# Side-chain swaps in a minibinder against a DUF4097 domain-containing protein

The target is a DUF4097 domain-containing protein from Bacteroidota.

Target sequence: MKQLGMVSLLGGMMLACAPSNAQKQEFKEKVTREFALTGSAGASTLVIYNLNGFIHVEGTPASKVTLEVDKQLTAKNQQELEVGKQELKLAFEQVGDTIFAYIAEPFDTRPNRDRRNWEHNRKLDYDFTLDFTVKVPRQMNLNVSTINHGDVKVSDVAGTLKVRNINGAIGLTHVSGVTDAHTINGNLEATYTTAPAEASTYYTLNGDIKISYPANLSADLQFKTFQGEFYTDFSQVEVLPARVVKNQEQRGDKTVYKLNQTTSVRIGKGGKNLRFETFNGSVYIKKIS

Starting binder sequence: MKKIKLRMTSAEYMDFLDELRDFAPEKGISLFVNVPNPNPNSLEVFDPDSDDLIEVEIEVDDEDVDDVIEWAEDNGYEIIEVER

Here is the predicted structure of the unmutated complex.
């Protein structure tokens, strides 16, 4: 007969390990969706309009789009948490060659919807985060955006890229498409398998832009910053004359004359325009050896 | 340091930065620009090609605040608040 000398008293003593945050309530759910394309991947687009959370997209050999969304809600009490669980609506639609994921409630994240001035926006009594982990066919085009509490990362995608953030970074790895990438408070990094075939734009306000292109890049690069430097390790660099654009604009009751100046360099034989803009930060254009 | 809050469309924002980029160094003004998250509970997506309204913040030293205000008004930008 084995005497288990374990005093059941020891099992009961650790009640002090209970979470100190018993007032904060949390709900977590994983939402998974899969879509077959109605046409070729190169003619198809994935659109994501998020608010809080990251968006990570990976190109794969598969012919389907897979979205995995980690949903988290928090609130001060269970009543407010239940309001959030009932109200928050993550929506998915497939319309022709386009797949949409967005928030339908409490606020519709689609552009140009029934929007109001931000001073009229409802204050929520709950917080939520939607973290998107996505797999797409490699040739698919992307239009993805988030605002807070997450970066946007895209890997192994050859389609066109429209990528947006506000309070977070953008990271593009092993991409090839025409790129329109824009954040505000975060770094923008990209590494290209093949340089974009057409004009592309990379923007941040408070952060650095670091782009790696193949050694055979042939483009005209345009740079803007306020506080920062431009750097490149390409060896065949021609500094172009400063471009001055004289504009006349009407604003309110005033006519305004503007002279705009952009620093330009040519890599190789030039051609397509690649534009890099920050305000408080530097631009690094690196050659992939 | 003072804050100047302006309201503009997202489409005006890029021209605003270019003009400020020309103005501030010409006057020897050091400043910081921020586009605050429009509302922690707002789901509006920033789109630089849209006519959606955004709020832009300039932080600048007290001695330069009046020059920035005058510049903004002269260029037709809407100032909605000055934190003095």

All structures and outcomes here come from computational prediction rather than measurement.

## 1. Y13E

In this model, Y13E appears to leave the binder no better or worse at binding the target. Binder Y13, in helix 1, only grazes target I184, Y203 and L205, and glutamate still grazes the first two, so there may be little to lose. The starting design is retained.

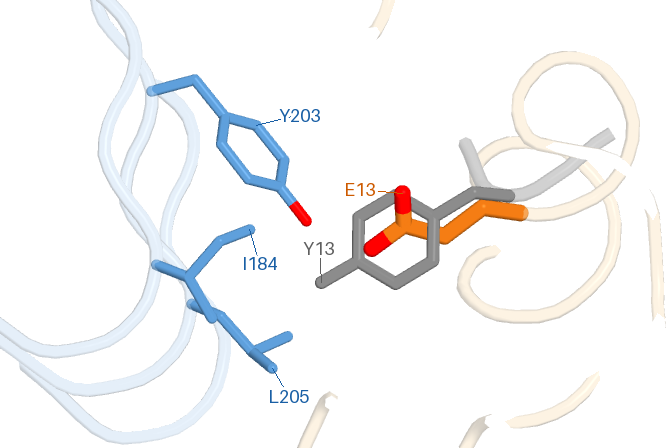
Y13E near target I184, Y203 and L205, with the old side chain gray, the new one orange and target residues blue. Only one of the repeated predictions is pictured each time, with dashes for its possible hydrogen bonds; only those that persist from model to model count as bonds in the text.

## 2. F32L, E55A and Y77K

With F32L, E55A and Y77K, predicted binding holds steady. In strand 2, L32 keeps the phenylalanine's packing against target N280 but not N206. Loop residue K77 loses the tyrosine's hydrogen bond to target R251, and position 55 has no lasting contact either way. As the binder shifts, its E19 loses a salt bridge to R251 while its P38 reaches target I147, perhaps in compensation. The swaps are not kept.

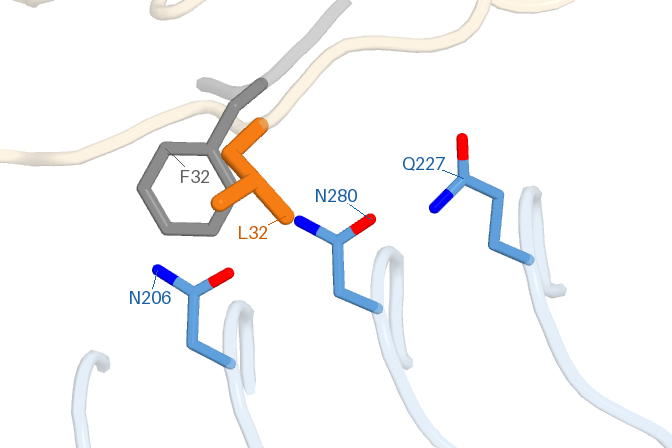
F32L with target N206, Q227 and N280.

## 3. P36V

Against the starting design, the P36V mutant's predicted binding is judged better. Neither residue at this strand 2 position has a stable target contact, but binder V35 now meets target I184, and binder L43 meets target Y49 and S145. Valine suits a strand better than proline does, so it may help position its neighbors. This mutant becomes the best design so far.

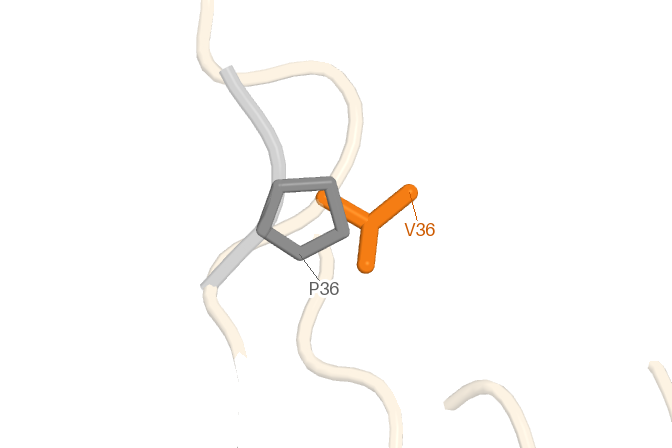
P36V, with no target residue near enough to draw.

## 4. P40M and N41Q

Compared with the best design so far, P40M and N41Q confer no appreciable change in modelled binding. Loop position 40 only brushes the target as either residue. Q41 keeps the asparagine's packing against target F107 and adds W118, to no evident benefit. Neither swap is retained.

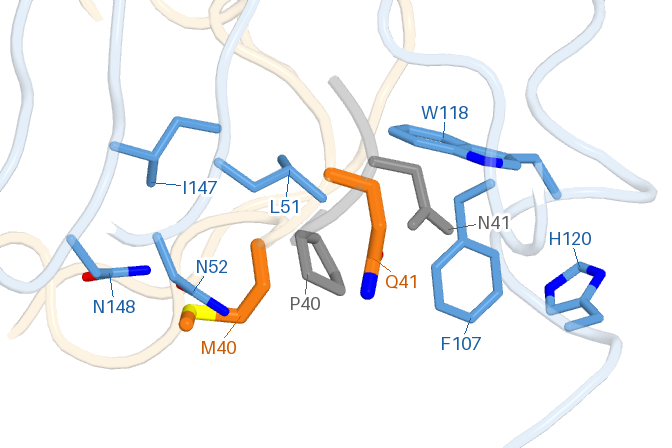
P40M and N41Q near target L51, F107, W118 and I147.

## 5. N37K

N37K appears to leave predicted binding about where it was. Neither side chain at this strand 2 position holds a target contact. The binder shifts, separating its L43 from target Y49 and its E44 from target P111 without apparent cost. N37 stays.

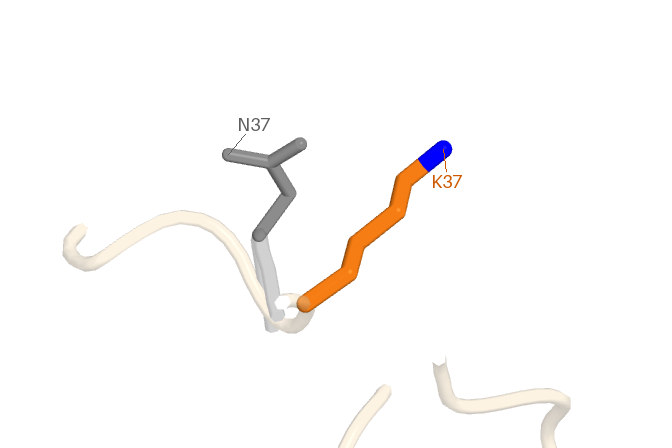
N37K, with no target residue within drawing range.

## 6. L31K and F32W

With L31K and F32W, modelled binding drops sharply. Beforehand, binder loop residue L31 lies against target F226 and F279, and binder F32 against target N206 and N280. The mutant cannot be placed reliably, so its contacts are unknown. Lysine's charge may suit the aromatic pair poorly, or tryptophan may be too bulky. Both swaps are discarded.

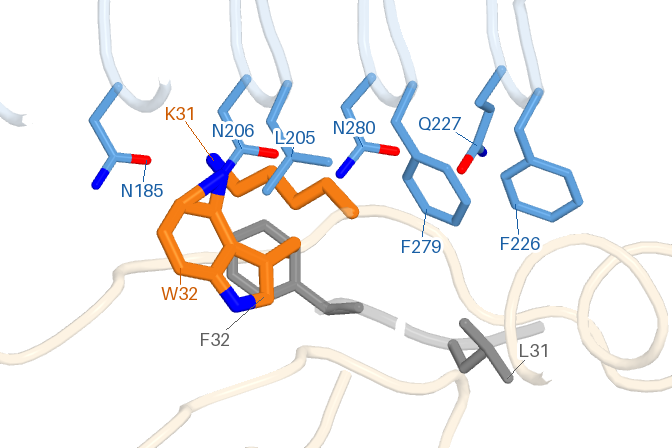
L31K and F32W near target N206, F226, F279 and N280.

## 7. L31T and N41K

The mutant carrying L31T and N41K is predicted to bind worse than the best design so far. In that design, binder L31 contacts target F226 and F279, and binder N41 contacts target F107. The mutant's placement is uncertain. A smaller, more polar threonine might cover the two rings less well, though N41K could also contribute. Neither is kept.

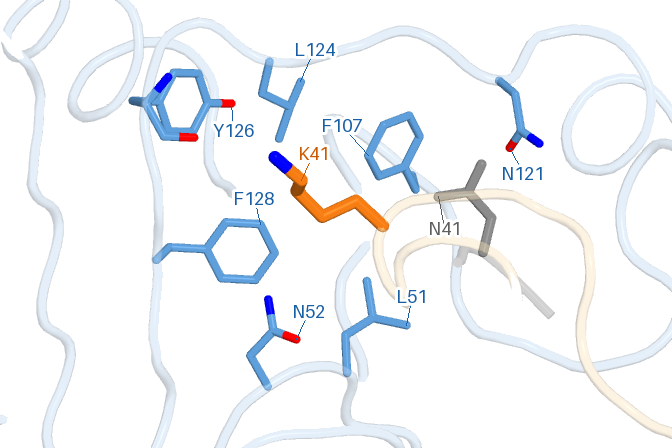
N41K, with the mutant laid onto the earlier design's pose, near target L51, N52 and F107.

## 8. N41P and L43Q

Judged against the best design so far, N41P and L43Q confer improved predicted binding. Position 41 trades target F107 for L51 and I147, aliphatic partners suited to proline's ring. In helix 2, Q43 keeps the leucine's contacts with target S145 and I147, exchanges Y49 for R164 and I166, and hydrogen-bonds to the T146 backbone, as a leucine side chain cannot. Binder D74 also gains a salt bridge to target K254. Both swaps are carried forward, their separate effects unresolved.

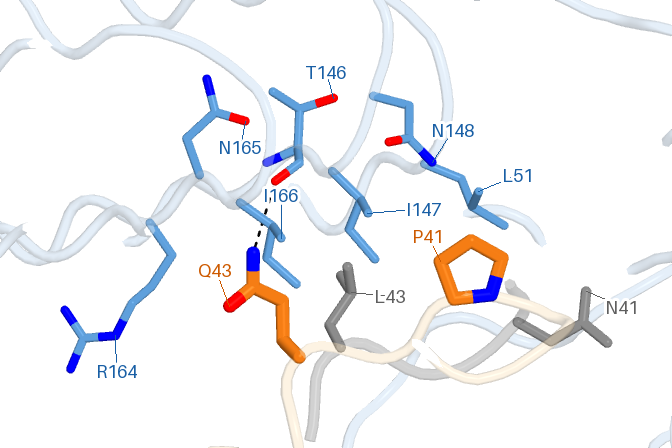
N41P and L43Q with target L51, T146, I147, R164 and I166.

## 9. L31F and S42D

In this model, L31F and S42D appear to leave the binder much worse at binding. No dependable arrangement emerges for the mutant. Phenylalanine may crowd target F226 and F279 where leucine fits. In helix 2, binder S42 hydrogen-bonds to target R115; aspartate would complement that charge but might disturb the local geometry. The pair is dropped.

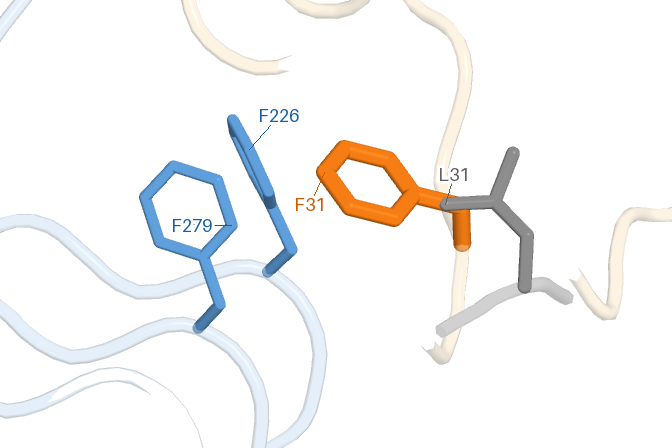
L31F beside target F226 and F279.

## 10. L31K and F46W

With L31K and F46W, computed binding falls steeply. The mutant again has no reliable placement. Binder F46, in helix 2, rests on target I166 and I184, where tryptophan might fit poorly. All four mutants that replace L31 fare worse, suggesting that its fit against target F226 and F279 matters, although none changes it alone. L31 and F46 remain.

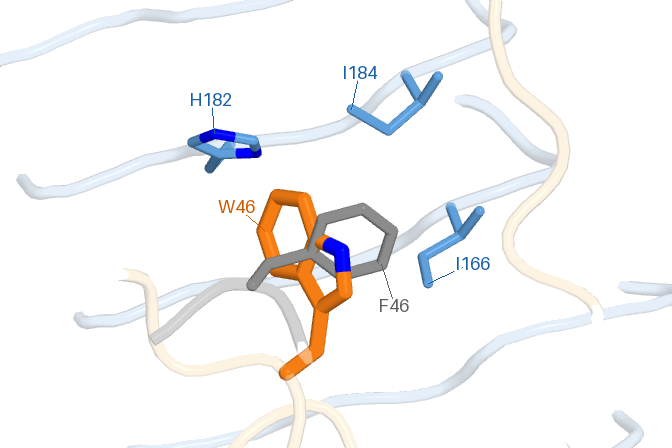
F46W with target I166, H182 and I184.

## 11. Y13W, D22E and S42G

The mutant combining Y13W, D22E and S42G is judged far worse in predicted binding. W13 contacts target L205 but lacks the tyrosine's hydrogen bond to target Y203, and G42 lacks the serine's bond to target R115. Position 22, in helix 1, stays peripheral. Removing two hydrogen-bonding hydroxyls is a plausible cause, and the mutant is set aside.

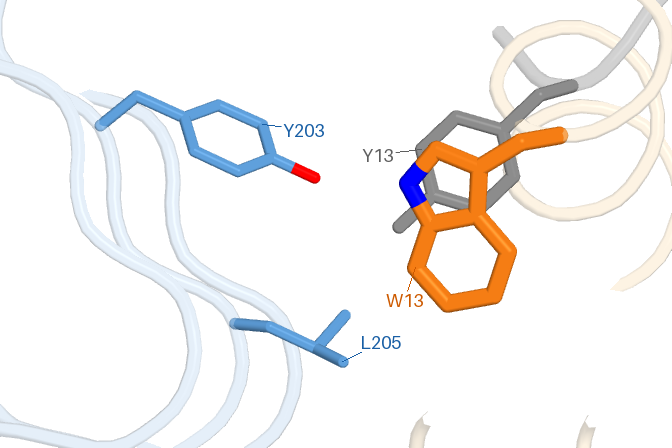
Y13W beside target Y203 and L205.

## 12. D22E and P38M

Relative to the best design so far, D22E and P38M confer stronger modelled binding. D22 skims target L259, whereas E22 has no persistent contact. In strand 2, M38 reaches target I166, a hydrophobic contact that proline lacks. Nearby, binder P41 gains target W118, though it and Q43 lose target I147. Methionine seems the likelier contributor but is not tested alone. Both swaps are adopted.

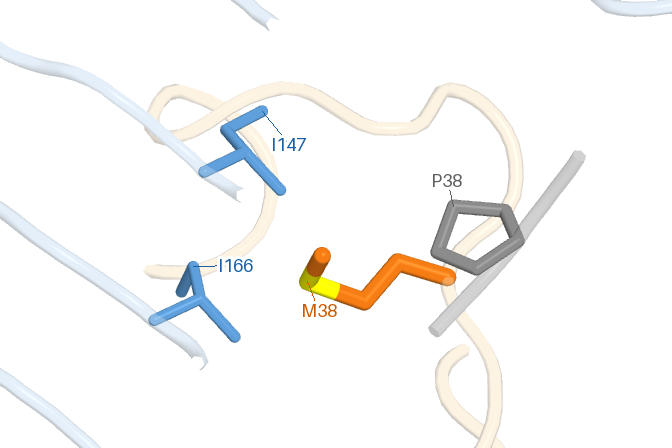
P38M with target I147 and I166.

## 13. P40G, E44N and P48T

In this model, P40G, E44N and P48T appear to leave the binder better at binding. Their own contacts do not explain this. G40 merely brushes target R115 and W118, loop position 48 has no steady partner, and N44, in helix 2, gives up the glutamate's packing against target P111 and N112 and its bond to the N112 backbone.

The gain may come from an accompanying shift of the binder, perhaps eased by glycine's flexibility. Binder Y13 now meets target I184, binder P41 meets target T109, and binder S42 replaces Q43 in bonding to the target T146 backbone. All three swaps are kept.

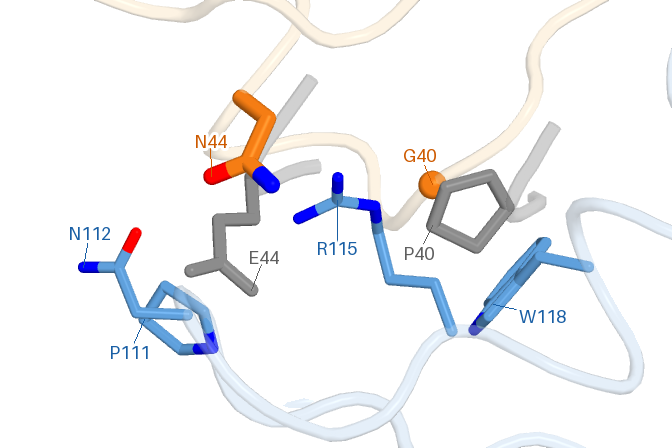
P40G and E44N, with the old binder laid onto the new pose, near target P111, N112, R115 and W118.

## 14. Y13W and R21Q

With Y13W and R21Q, predicted binding drops greatly. In helix 1, binder R21 lies against target K224, F226 and F279, forms a salt bridge with E277 and hydrogen-bonds to the T278 backbone. The shorter, neutral Q21 only bonds to K224 and contacts F279. W13 trades the tyrosine's contacts with target I184 and Y203 for L205. Either loss could matter, and neither swap is kept.

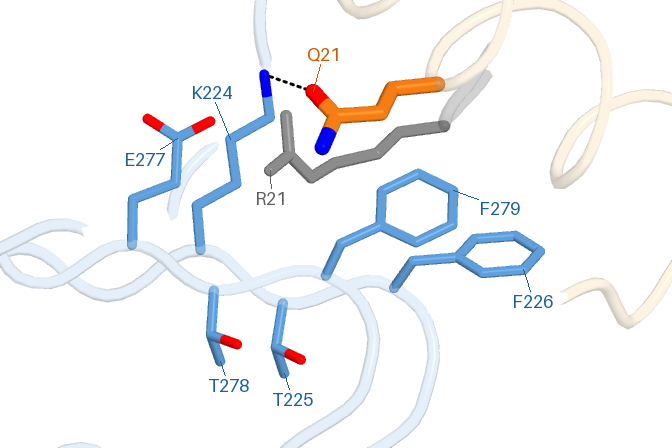
R21Q with target K224, F226, E277, T278 and F279.

## 15. R21Q, V35I and N37K

The mutant with R21Q, V35I and N37K is predicted to bind far worse than the best design so far. Q21 again forfeits the arginine's bonds to target E277 and T278. In strand 2, I35 preserves the valine's packing against target I184, while position 37 moves from target M1 to N121. Two large losses sharing R21Q implicate that swap without isolating it. The mutant is discarded.

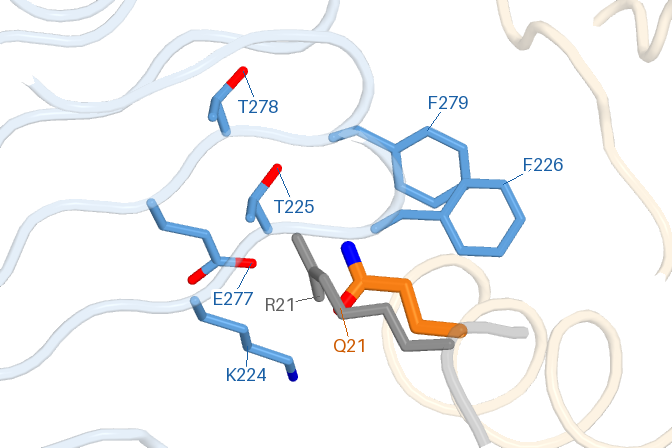
R21Q among target K224, T225, F226, E277 and F279.

## Resulting design and target preferences

The best design overall is mutant 13, which carries D22E, P36V, P38M, P40G, N41P, L43Q, E44N and P48T. It is predicted to bind far better than the start, with a confidently modelled interface.

Final binder sequence: MKKIKLRMTSAEYMDFLDELREFAPEKGISLFVNVVNMNGPSQNVFDTDSDDLIEVEIEVDDEDVDDVIEWAEDNGYEIIEVER

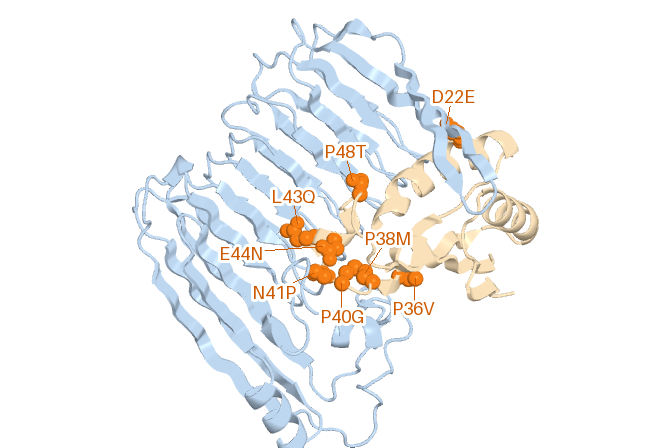
The final complex, with the target pale blue, the binder pale orange and side chains that differ from the start as orange spheres.

The predictions favor nonpolar cover for two target patches. Binder L17, L20, A24, P25, L31 and V33 gather around target F226 and F279, while binder V35, M38, V45 and F46 cover target I147, I166 and I184. They also favor specific polar partners: arginine at binder position 21 for target E277, tyrosine at 13 for target Y203, and serine at 42 and glutamine at 43 for target T146 and S145.

Every predicted gain involves binder positions 36–44, where the favored set includes valine at 36, methionine at 38, glycine at 40 and proline at 41. Of these, only P36V is tested alone. The predictions argue against charged, polar or aromatic replacements for L31, and against R21Q and Y13W, although each of these losses comes from a mutant with more than one swap.